# Side-chain changes in a minibinder against a tea plant glutaredoxin

The starting design was a helical minibinder of 85 residues that laid its third and fourth helices against a glutaredoxin domain-containing protein from Camellia sinensis. All structures and binding outcomes here were computed, and none was measured in an experiment.

Target sequence: MEGDSTNVSKAVATKCGRSLSSYTYRLRKKYLNLKSAKGEEYARSHPPPECDLEKWKNLIDKKWNDANWLELALGAEKPVVIFSKSGCCFCHTIKILIHGFGASLAVYELDELPNGGQLERELLSLGCRPSVPAVFIGGELVGGSNEVMSLHIRGKLVQLLKKAKAIFI

Starting binder: DDDEEEEELLEEFEELAEEDDFLEEFLEMALNIFKEYKKKRKDGTINEDDIAETFTRAFQPAHDKMPSSNHKKFAKFIVKLLRLL

Co-folded model of the target and the binder:
């Protein structure tokens, strides 16, 4: 089993990095910046040069406005974000573990959200299998229960929580 | 020192096991994994990812067999185990 854990951790980090730097992610960031600076109407009508207007509006309407999953997944306003289902034992374990460090965390119960099915599909597309728990610390996808428990056993979970300012000791 | 914390864990196991027969089965499985991990850490044969996967397998039947009211109790016990590792 040696090497498999390192490969999984590297694969999650690589996949997360590719997702965060992917073509669609970069386009979404441009849209949000333009929307903030000039408003929705302007942003919708001014795609970047590499994207035609029809594709741009389609991304806005079907990907970015419908799900807003990237902002939730990155946890831009929360140091720890956990996507969860209320009947999941693994989700309870991870919530209790992280909460026990005194961490500030946000939990989204997919089975209680009107758009929970869409968010679950987005988590699956990021490589979260099973889809929950999915844990983001400091805007970075850490992974699910296996990844979080492995980090804890290695003494690295508390280091990540401190780095993200989720705990201050 | 560590023996005191382990003793407290065993006391909690006994209390929880009396509450529910299904809970006892899963808690005993988790304790066996904990004891194996402590032995492997002492003799230098530890692989942390194998242990994480093994704990995950101990949780798997909880979704299918254990009443959901016991999921949090089981999770709390597992977190205590994890903190002793």
């Amino acid at each position: 089993m040696e090497g498999d854990s390192t490969n999984v951790s590297k694969a999650v980090a690589t996949k997360c990095g590719r997702s965060l730097s992917s073509y669609t992610y970069r386009l979404r960031k441009k849209y949000l910046n333009l929307k903030s600076a000039k408003g929705e109407e302007y942003a919708r009508s001014h795609p970047p040069p590499e994207c035609d207007l029809e594709k741009w509006k389609n991304l806005i309407d079907k990907k970015w406005n419908d799900a807003n999953w990237l902002e939730l997944a990155l946890g831009a306003e929360k140091p720890v974000v956990i996507f969860s289902k209320s009947g999941c034992c693994f989700c309870h374990t991870i919530k209790i573990l992280i909460h026990g460090f005194g961490a500030s965390l946000a939990v989204y119960e997919l089975d209680e959200l009107p758009n929970g099915g869409q968010l679950e599909r987005e988590l699956l597309s990021l490589g979260c299998r099973p889809s929950v728990p999915a844990v983001f610390i400091g805007g970075e996808l850490v992974g699910g229960s296996n990844e979080v428990m492995s980090l804890h056993i290695r003494g690295k979970l508390v280091q990540l929580l401190k780095k993200a300012k989720a705990i201050f000791i | 020192d560590d023996d005191e914390e382990e003793e407290e864990l065993l006391e909690e196991f006994e209390e929880l096991a009396e509450e529910d027969d299904f809970l006892e089965e899963f808690l005993e499985m988790a304790l066996n994994i904990f004891k194996e991990y402590k032995k492997k850490r002492k003799d230098g044969t530890i692989n942390e990812d194998d242990i994480a996967e093994t704990f995950t397998r101990a949780f798997q039947p909880a979704h299918d067999k254990m009443p959901s009211s016991n999921h949090k109790k089981f999770a709390k016990f597992i977190v205590k185990l994890l903190r002793l590792l």

Binder numbering ends at 85, so every higher number below belongs to the target. On binder helix 3, E48, I51 and A52 sat against the target's M149 to R154 stretch, where D49 hydrogen-bonded to S150 and formed a salt bridge with R154. Further along, T56 met target F90 and N146, F59 touched F90 and T93, and H63 reached C88 and C89.

On binder helix 4, H71 and F74 lay against target C89, A75 against H92 and T93, and V79 against T93, I96 and L97. Near the end, L82 rested on target M149 and I153. Each candidate was built from the best design so far, the incumbent.

## Candidate 1: D50S and V79M

Taken together, D50S and V79M appeared to disfavor predicted binding heavily. Binder D50 had made no consistent contact with the target, whereas V79 had nestled among target T93, I96 and L97. Methionine is also hydrophobic, but it is longer and may have overfilled that spot. The candidate could not be placed reliably on the target, so crowding was only an inference. The starting design stayed.

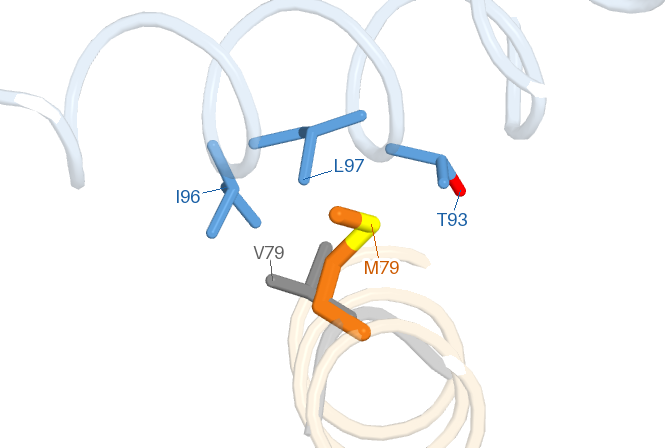
Binder V79M, overlaid on the earlier design's pose, with the old side chain gray, the new one orange, and target T93, I96 and L97 blue. Here and below, any dashes link polar atoms that lie close in one sampled model; a bond that most other predictions lack is treated as absent in the text.

## Candidate 2: K76E and V79M

The K76E and V79M candidate was built from the incumbent, and it was predicted to be much the weaker binder. Binder K76 had only grazed target I96, and again no dependable binding arrangement emerged. V79M had now failed alongside different peripheral changes, which made it the likely cause, although it was never tested alone. Both changes were dropped.

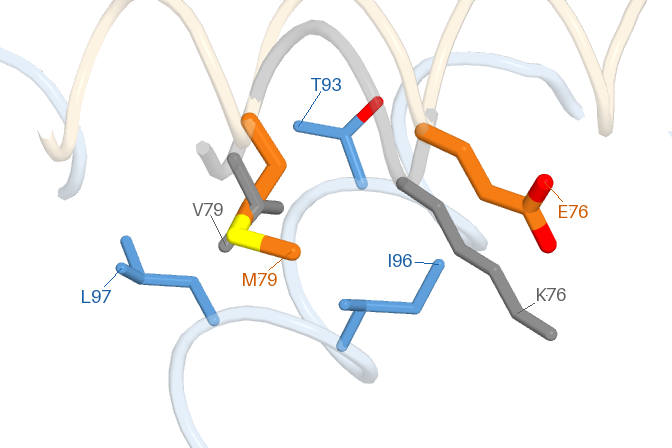
Binder V79M and K76E with target T93, I96 and L97.

## Candidate 3: E48P and F59L

With E48P and F59L, the modelled grip on the target was tighter than before. Binder P48 lay against target I153 and R154 as the glutamate had, and L59 kept the phenylalanine's partners, F90 and T93, so the contacts did not explain the gain. Proline can suit the beginning of a helix, and leucine may have fitted more easily beside the target's aromatic ring, but either change could have been responsible. Both were carried into the new incumbent.

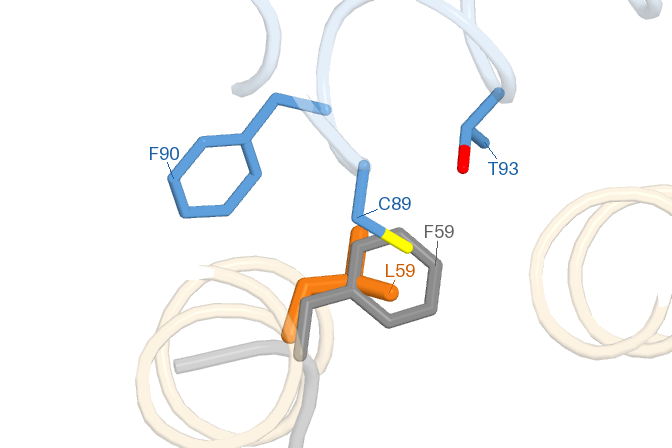
Binder F59L with target C89, F90 and T93.

## Candidate 4: K72R and L82K

The K72R and L82K candidate was expected to bind far more weakly than the incumbent. Binder K72 had leaned on target H92, while L82 had touched M149 and made a backbone hydrogen bond to H152. Afterwards there was no trustworthy pose to inspect. Arginine preserved the charge at 72, but lysine at 82 brought a charge to a greasy surface, where shedding its water would probably be costly. Neither change was kept.

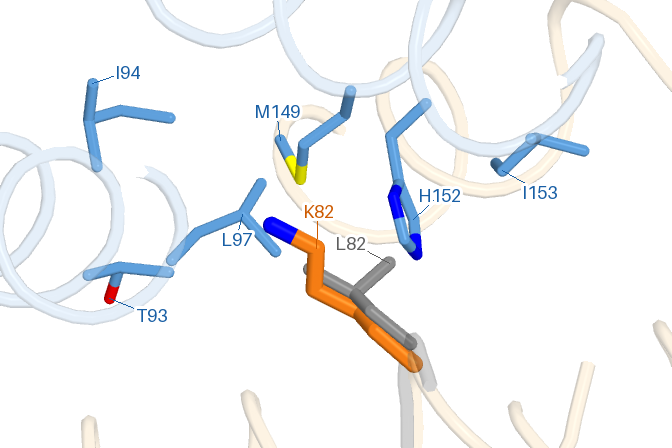
Binder L82K, overlaid on the earlier design's pose, with target residues including L97, M149, H152 and I153.

## Candidate 5: A52P and F74D

Relative to the incumbent, A52P with F74D seemed to disfavor complex formation in the prediction. Binder P52 added target N146 and I153 to the alanine's M149 and S150, and D74 sat more firmly against C89 than the phenylalanine had. Elsewhere on helix 3, however, P48 lost its packing with target I153, T56 with N146, and L59 with T93.

Proline within a helix lacks the usual backbone hydrogen bond and may have distorted this one. Replacing an aromatic ring with a charge could also have hurt. The incumbent stood.

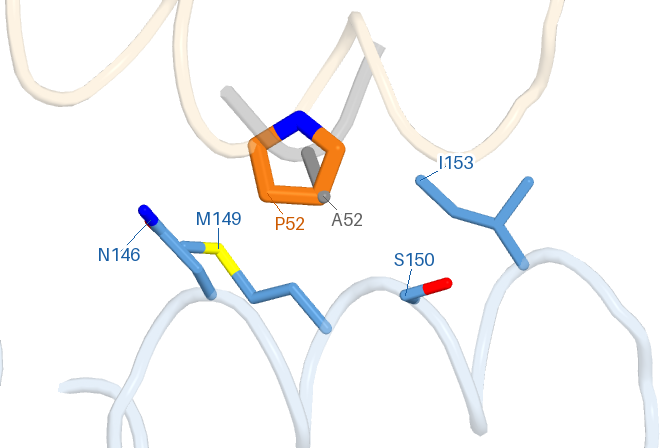
Binder A52P with target N146, M149, S150 and I153.

## Candidate 6: A62Q and H71R

Predicted engagement of the target waned with A62Q and H71R. Binder R71 kept the contact with target C89 and added a hydrogen bond to the backbone of G87. Meanwhile Q62 gave up the alanine's faint touch on C89, and binder L59 came away from target T93. The extra hydrogen bond was evidently not enough, perhaps because fixing a flexible arginine in place has a cost of its own. The pair was discarded.

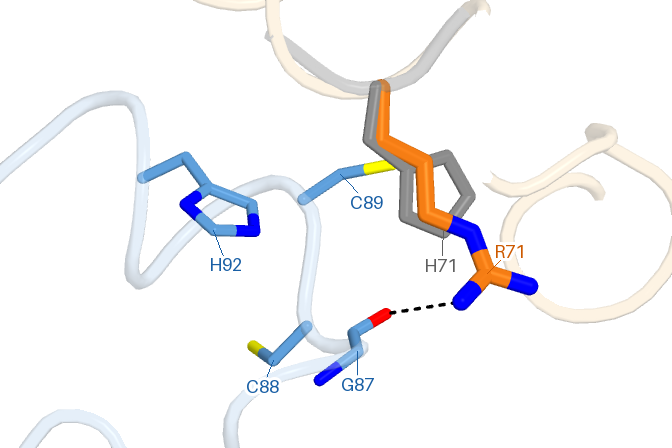
Binder H71R with target G87, C88, C89 and H92.

## Candidate 7: A52V, E53D and A75D

As a set, A52V, E53D and A75D appeared to disfavor computed binding severely, and no convincing complex was found. Binder A52 had fitted against target M149 and S150, and A75 against H92 and T93, while E53 had merely brushed N146. Alanines often mark places where helices approach closely, so branched valine or charged aspartate may have had no room. The blame could not be divided, and the incumbent remained.

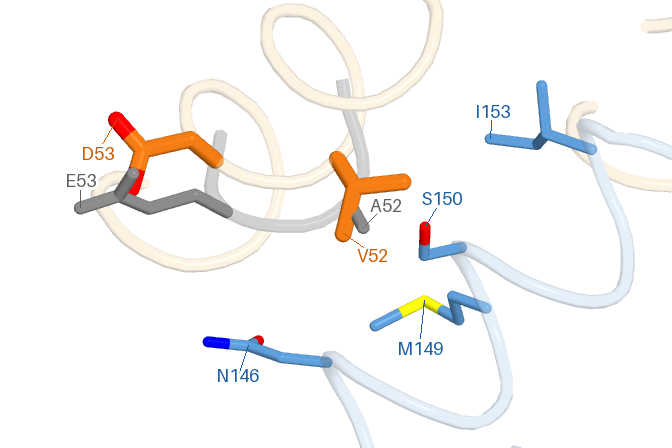
Binder A52V and E53D with target N146, M149, S150 and I153.

## Candidate 8: P48K, L59D and A75E

Built from the same incumbent, the P48K, L59D and A75E candidate was by far the weaker predicted binder. Its position on the target was too uncertain to interpret. Previously, binder P48 had met target I153 and R154, L59 had met F90 and T93, and A75 had met H92 and T93. Burying acids around T93 was a plausible problem, as was a lysine near positively charged R154. None of these changes survived.

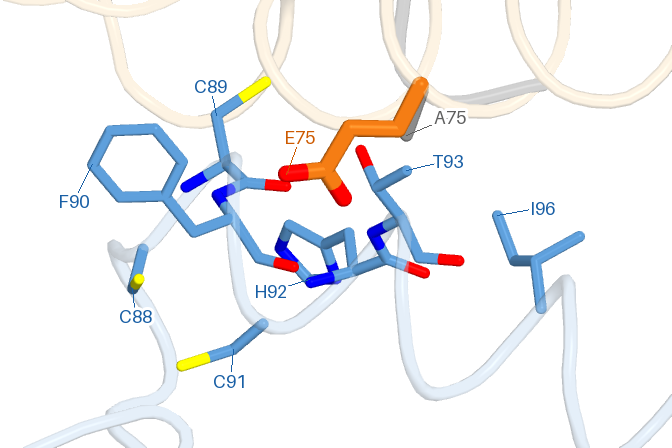
Binder A75E, overlaid on the earlier design's pose, with target residues including C89, H92, T93 and I96.

## Candidate 9: D1S and K72R

With D1S and K72R, the computed grip was about as tight as before. Binder position 1 had no lasting target contact in either form. R72 skimmed target H92 and I96 where lysine had rested on H92, and binder L59 lost touch with T93. The incumbent was retained, but the apparent tolerance of K72R pointed to L82K as the damaging change in candidate 4.

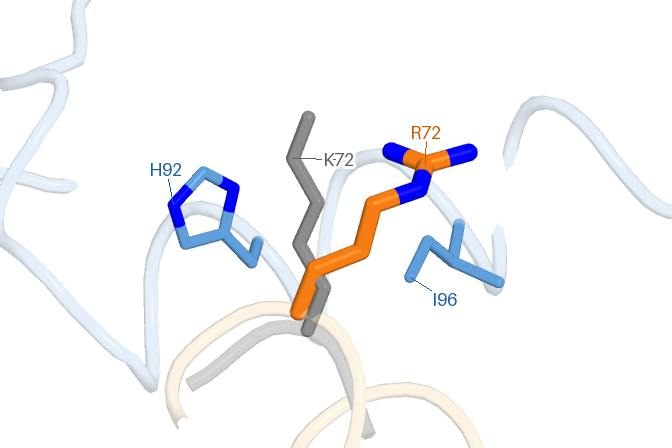
Binder K72R with target H92 and I96.

## Candidate 10: L59Y and K76G

L59Y with K76G was expected to give weaker binding than the incumbent. Binder Y59 kept target F90 and T93, reached C89 and M149, and hydrogen-bonded to T93. G76 was as marginal a neighbor of target I96 as lysine had been, and binder K72 lost H92. The broader contacts did not translate into a gain: the large polar ring may have fitted poorly, or glycine may have loosened helix 4. Both were left behind.

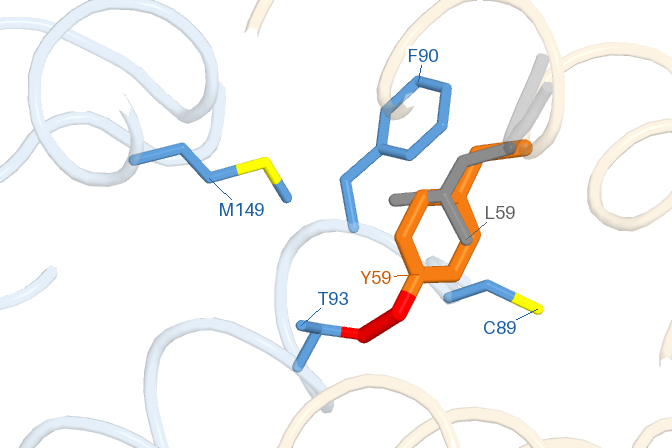
Binder L59Y with target C89, F90, T93 and M149.

## Candidate 11: H63N and F74Y

Compared with the incumbent, H63N and F74Y seemed to favor formation of the modelled complex. Binder H63 had lain against target C88, C89 and F90. Asparagine let go of C88 but hydrogen-bonded to the backbone of C89, a job that suits a short amide. Y74, like the phenylalanine, only grazed C89. The new bond was the most visible explanation, though tyrosine could have contributed. This candidate became the incumbent.

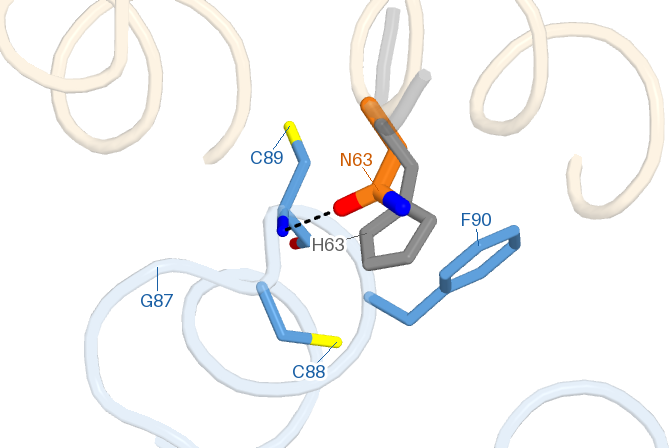
Binder H63N with target G87, C88, C89 and F90.

## Candidate 12: A52L and Y74M

Computed engagement of the target fell sharply with A52L and Y74M. Binder L52 kept target M149 and S150 while trading N146 for I153, M74 settled against C89, and H71 picked up G87. Along helix 3, though, I51 parted from target I153, L59 from T93, and Q60 from F90. That pattern suggested leucine was wedging the helix away, in keeping with the other replacements of A52, although Y74M could not be cleared. The incumbent held.

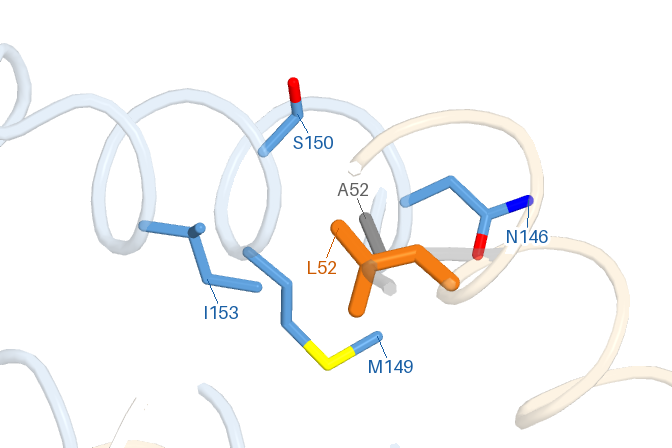
Binder A52L with target N146, M149, S150 and I153.

## Candidate 13: T56H, K80M and L84A

In combination, T56H, K80M and L84A appeared to work against predicted binding. Binder H56 added target N146 to the threonine's contact with F90, and L82 gained I153. Positions 80 and 84 had no regular contact with the target before or after. The interface therefore offered no explanation, and an effect on the binder's own fold was only a possibility. The set was not adopted.

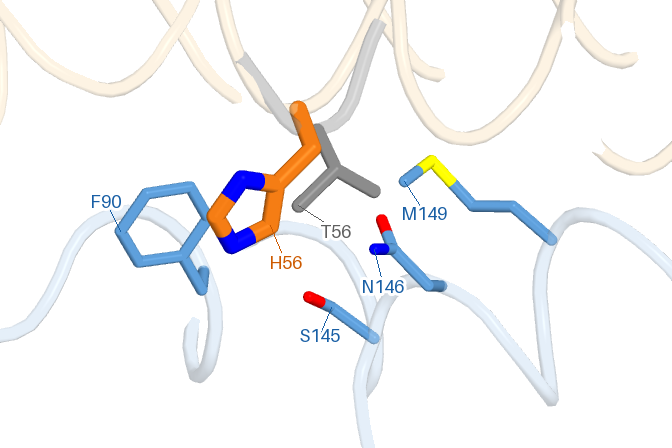
Binder T56H with target F90, S145, N146 and M149.

## Candidate 14: D49E and N63D

Made from the incumbent, the D49E and N63D candidate came out as the weaker binder in the prediction. Binder D49 had held target S150 by a hydrogen bond and R154 by a salt bridge. Glutamate, with the same charge but one more methylene, made only glancing contact with either.

D63 kept the bond to the target's C89 backbone, and binder R41 gained one to the backbone of I153. Poorer geometry at 49 seemed the likelier cause, though a new charge at 63 might also have cost something. Neither change went forward.

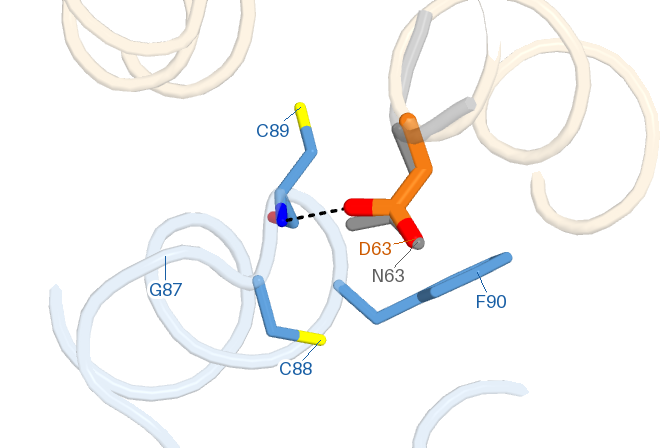
Binder N63D with target G87, C88, C89 and F90.

## Candidate 15: E24K, I51A and T56H

With E24K, I51A and T56H, the predicted grip on the target tightened. Binder H56 lay against target F90 and N146 and this time also hydrogen-bonded to S145. K24 stayed out of the interface, and A51 retained little of the isoleucine's contact with target I153. However, binder L82 now reached I153 and R41 bonded to its backbone, while I78 lost target T93.

Trimming position 51 may have let the binder settle differently. Since T56H had also appeared in a losing candidate, it could not take the credit alone. All three changes were kept.

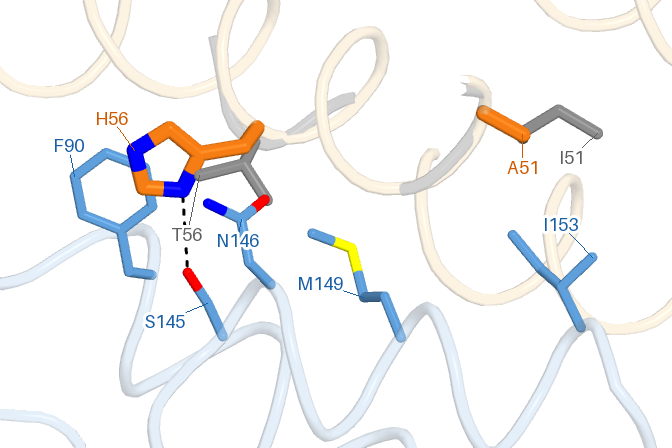
Binder T56H and I51A with target F90, S145, N146, M149 and I153.

## The final design: E24K, E48P, I51A, T56H, F59L, H63N and F74Y

Candidate 15 was the best overall. It was predicted to bind far better than the starting design, with a confidently modelled interface.

Final binder: DDDEEEEELLEEFEELAEEDDFLKEFLEMALNIFKEYKKKRKDGTINPDDAAETFHRALQPANDKMPSSNHKKYAKFIVKLLRLL

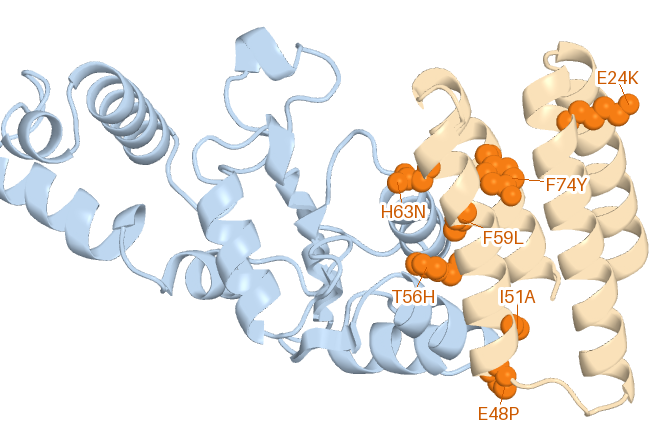
The whole final complex, with the target pale blue, the binder pale orange, and side chains that differ from the start as orange spheres.

## What the predictions favored

The predictions favored compact, nonpolar binder side chains in the middle of the interface: leucine at 59 against target F90 and T93, valine at 79 against T93, I96 and L97, and leucine at 82 against M149 and I153. They also favored alanine at 52, facing target M149 and S150, and at 75, facing H92 and T93.

Around that center, the preferred design used polar groups of suitable reach. Binder D49 paired with target S150 and R154, N63 with the C89 backbone, and H56 with S145, the last in the company of A51 and K24. Proline was accommodated at 48, beside target I153 and R154.

Candidates fared worse with charges at binder positions 59, 75 or 82, larger residues or proline at 52, methionine at 79, a longer acid at 49, or tyrosine at 59 paired with glycine at 76. Because changes always came in groups, these preferences remained inferences. Overall, the predictions favored a close fit along both helices over extra contacts from any one larger side chain.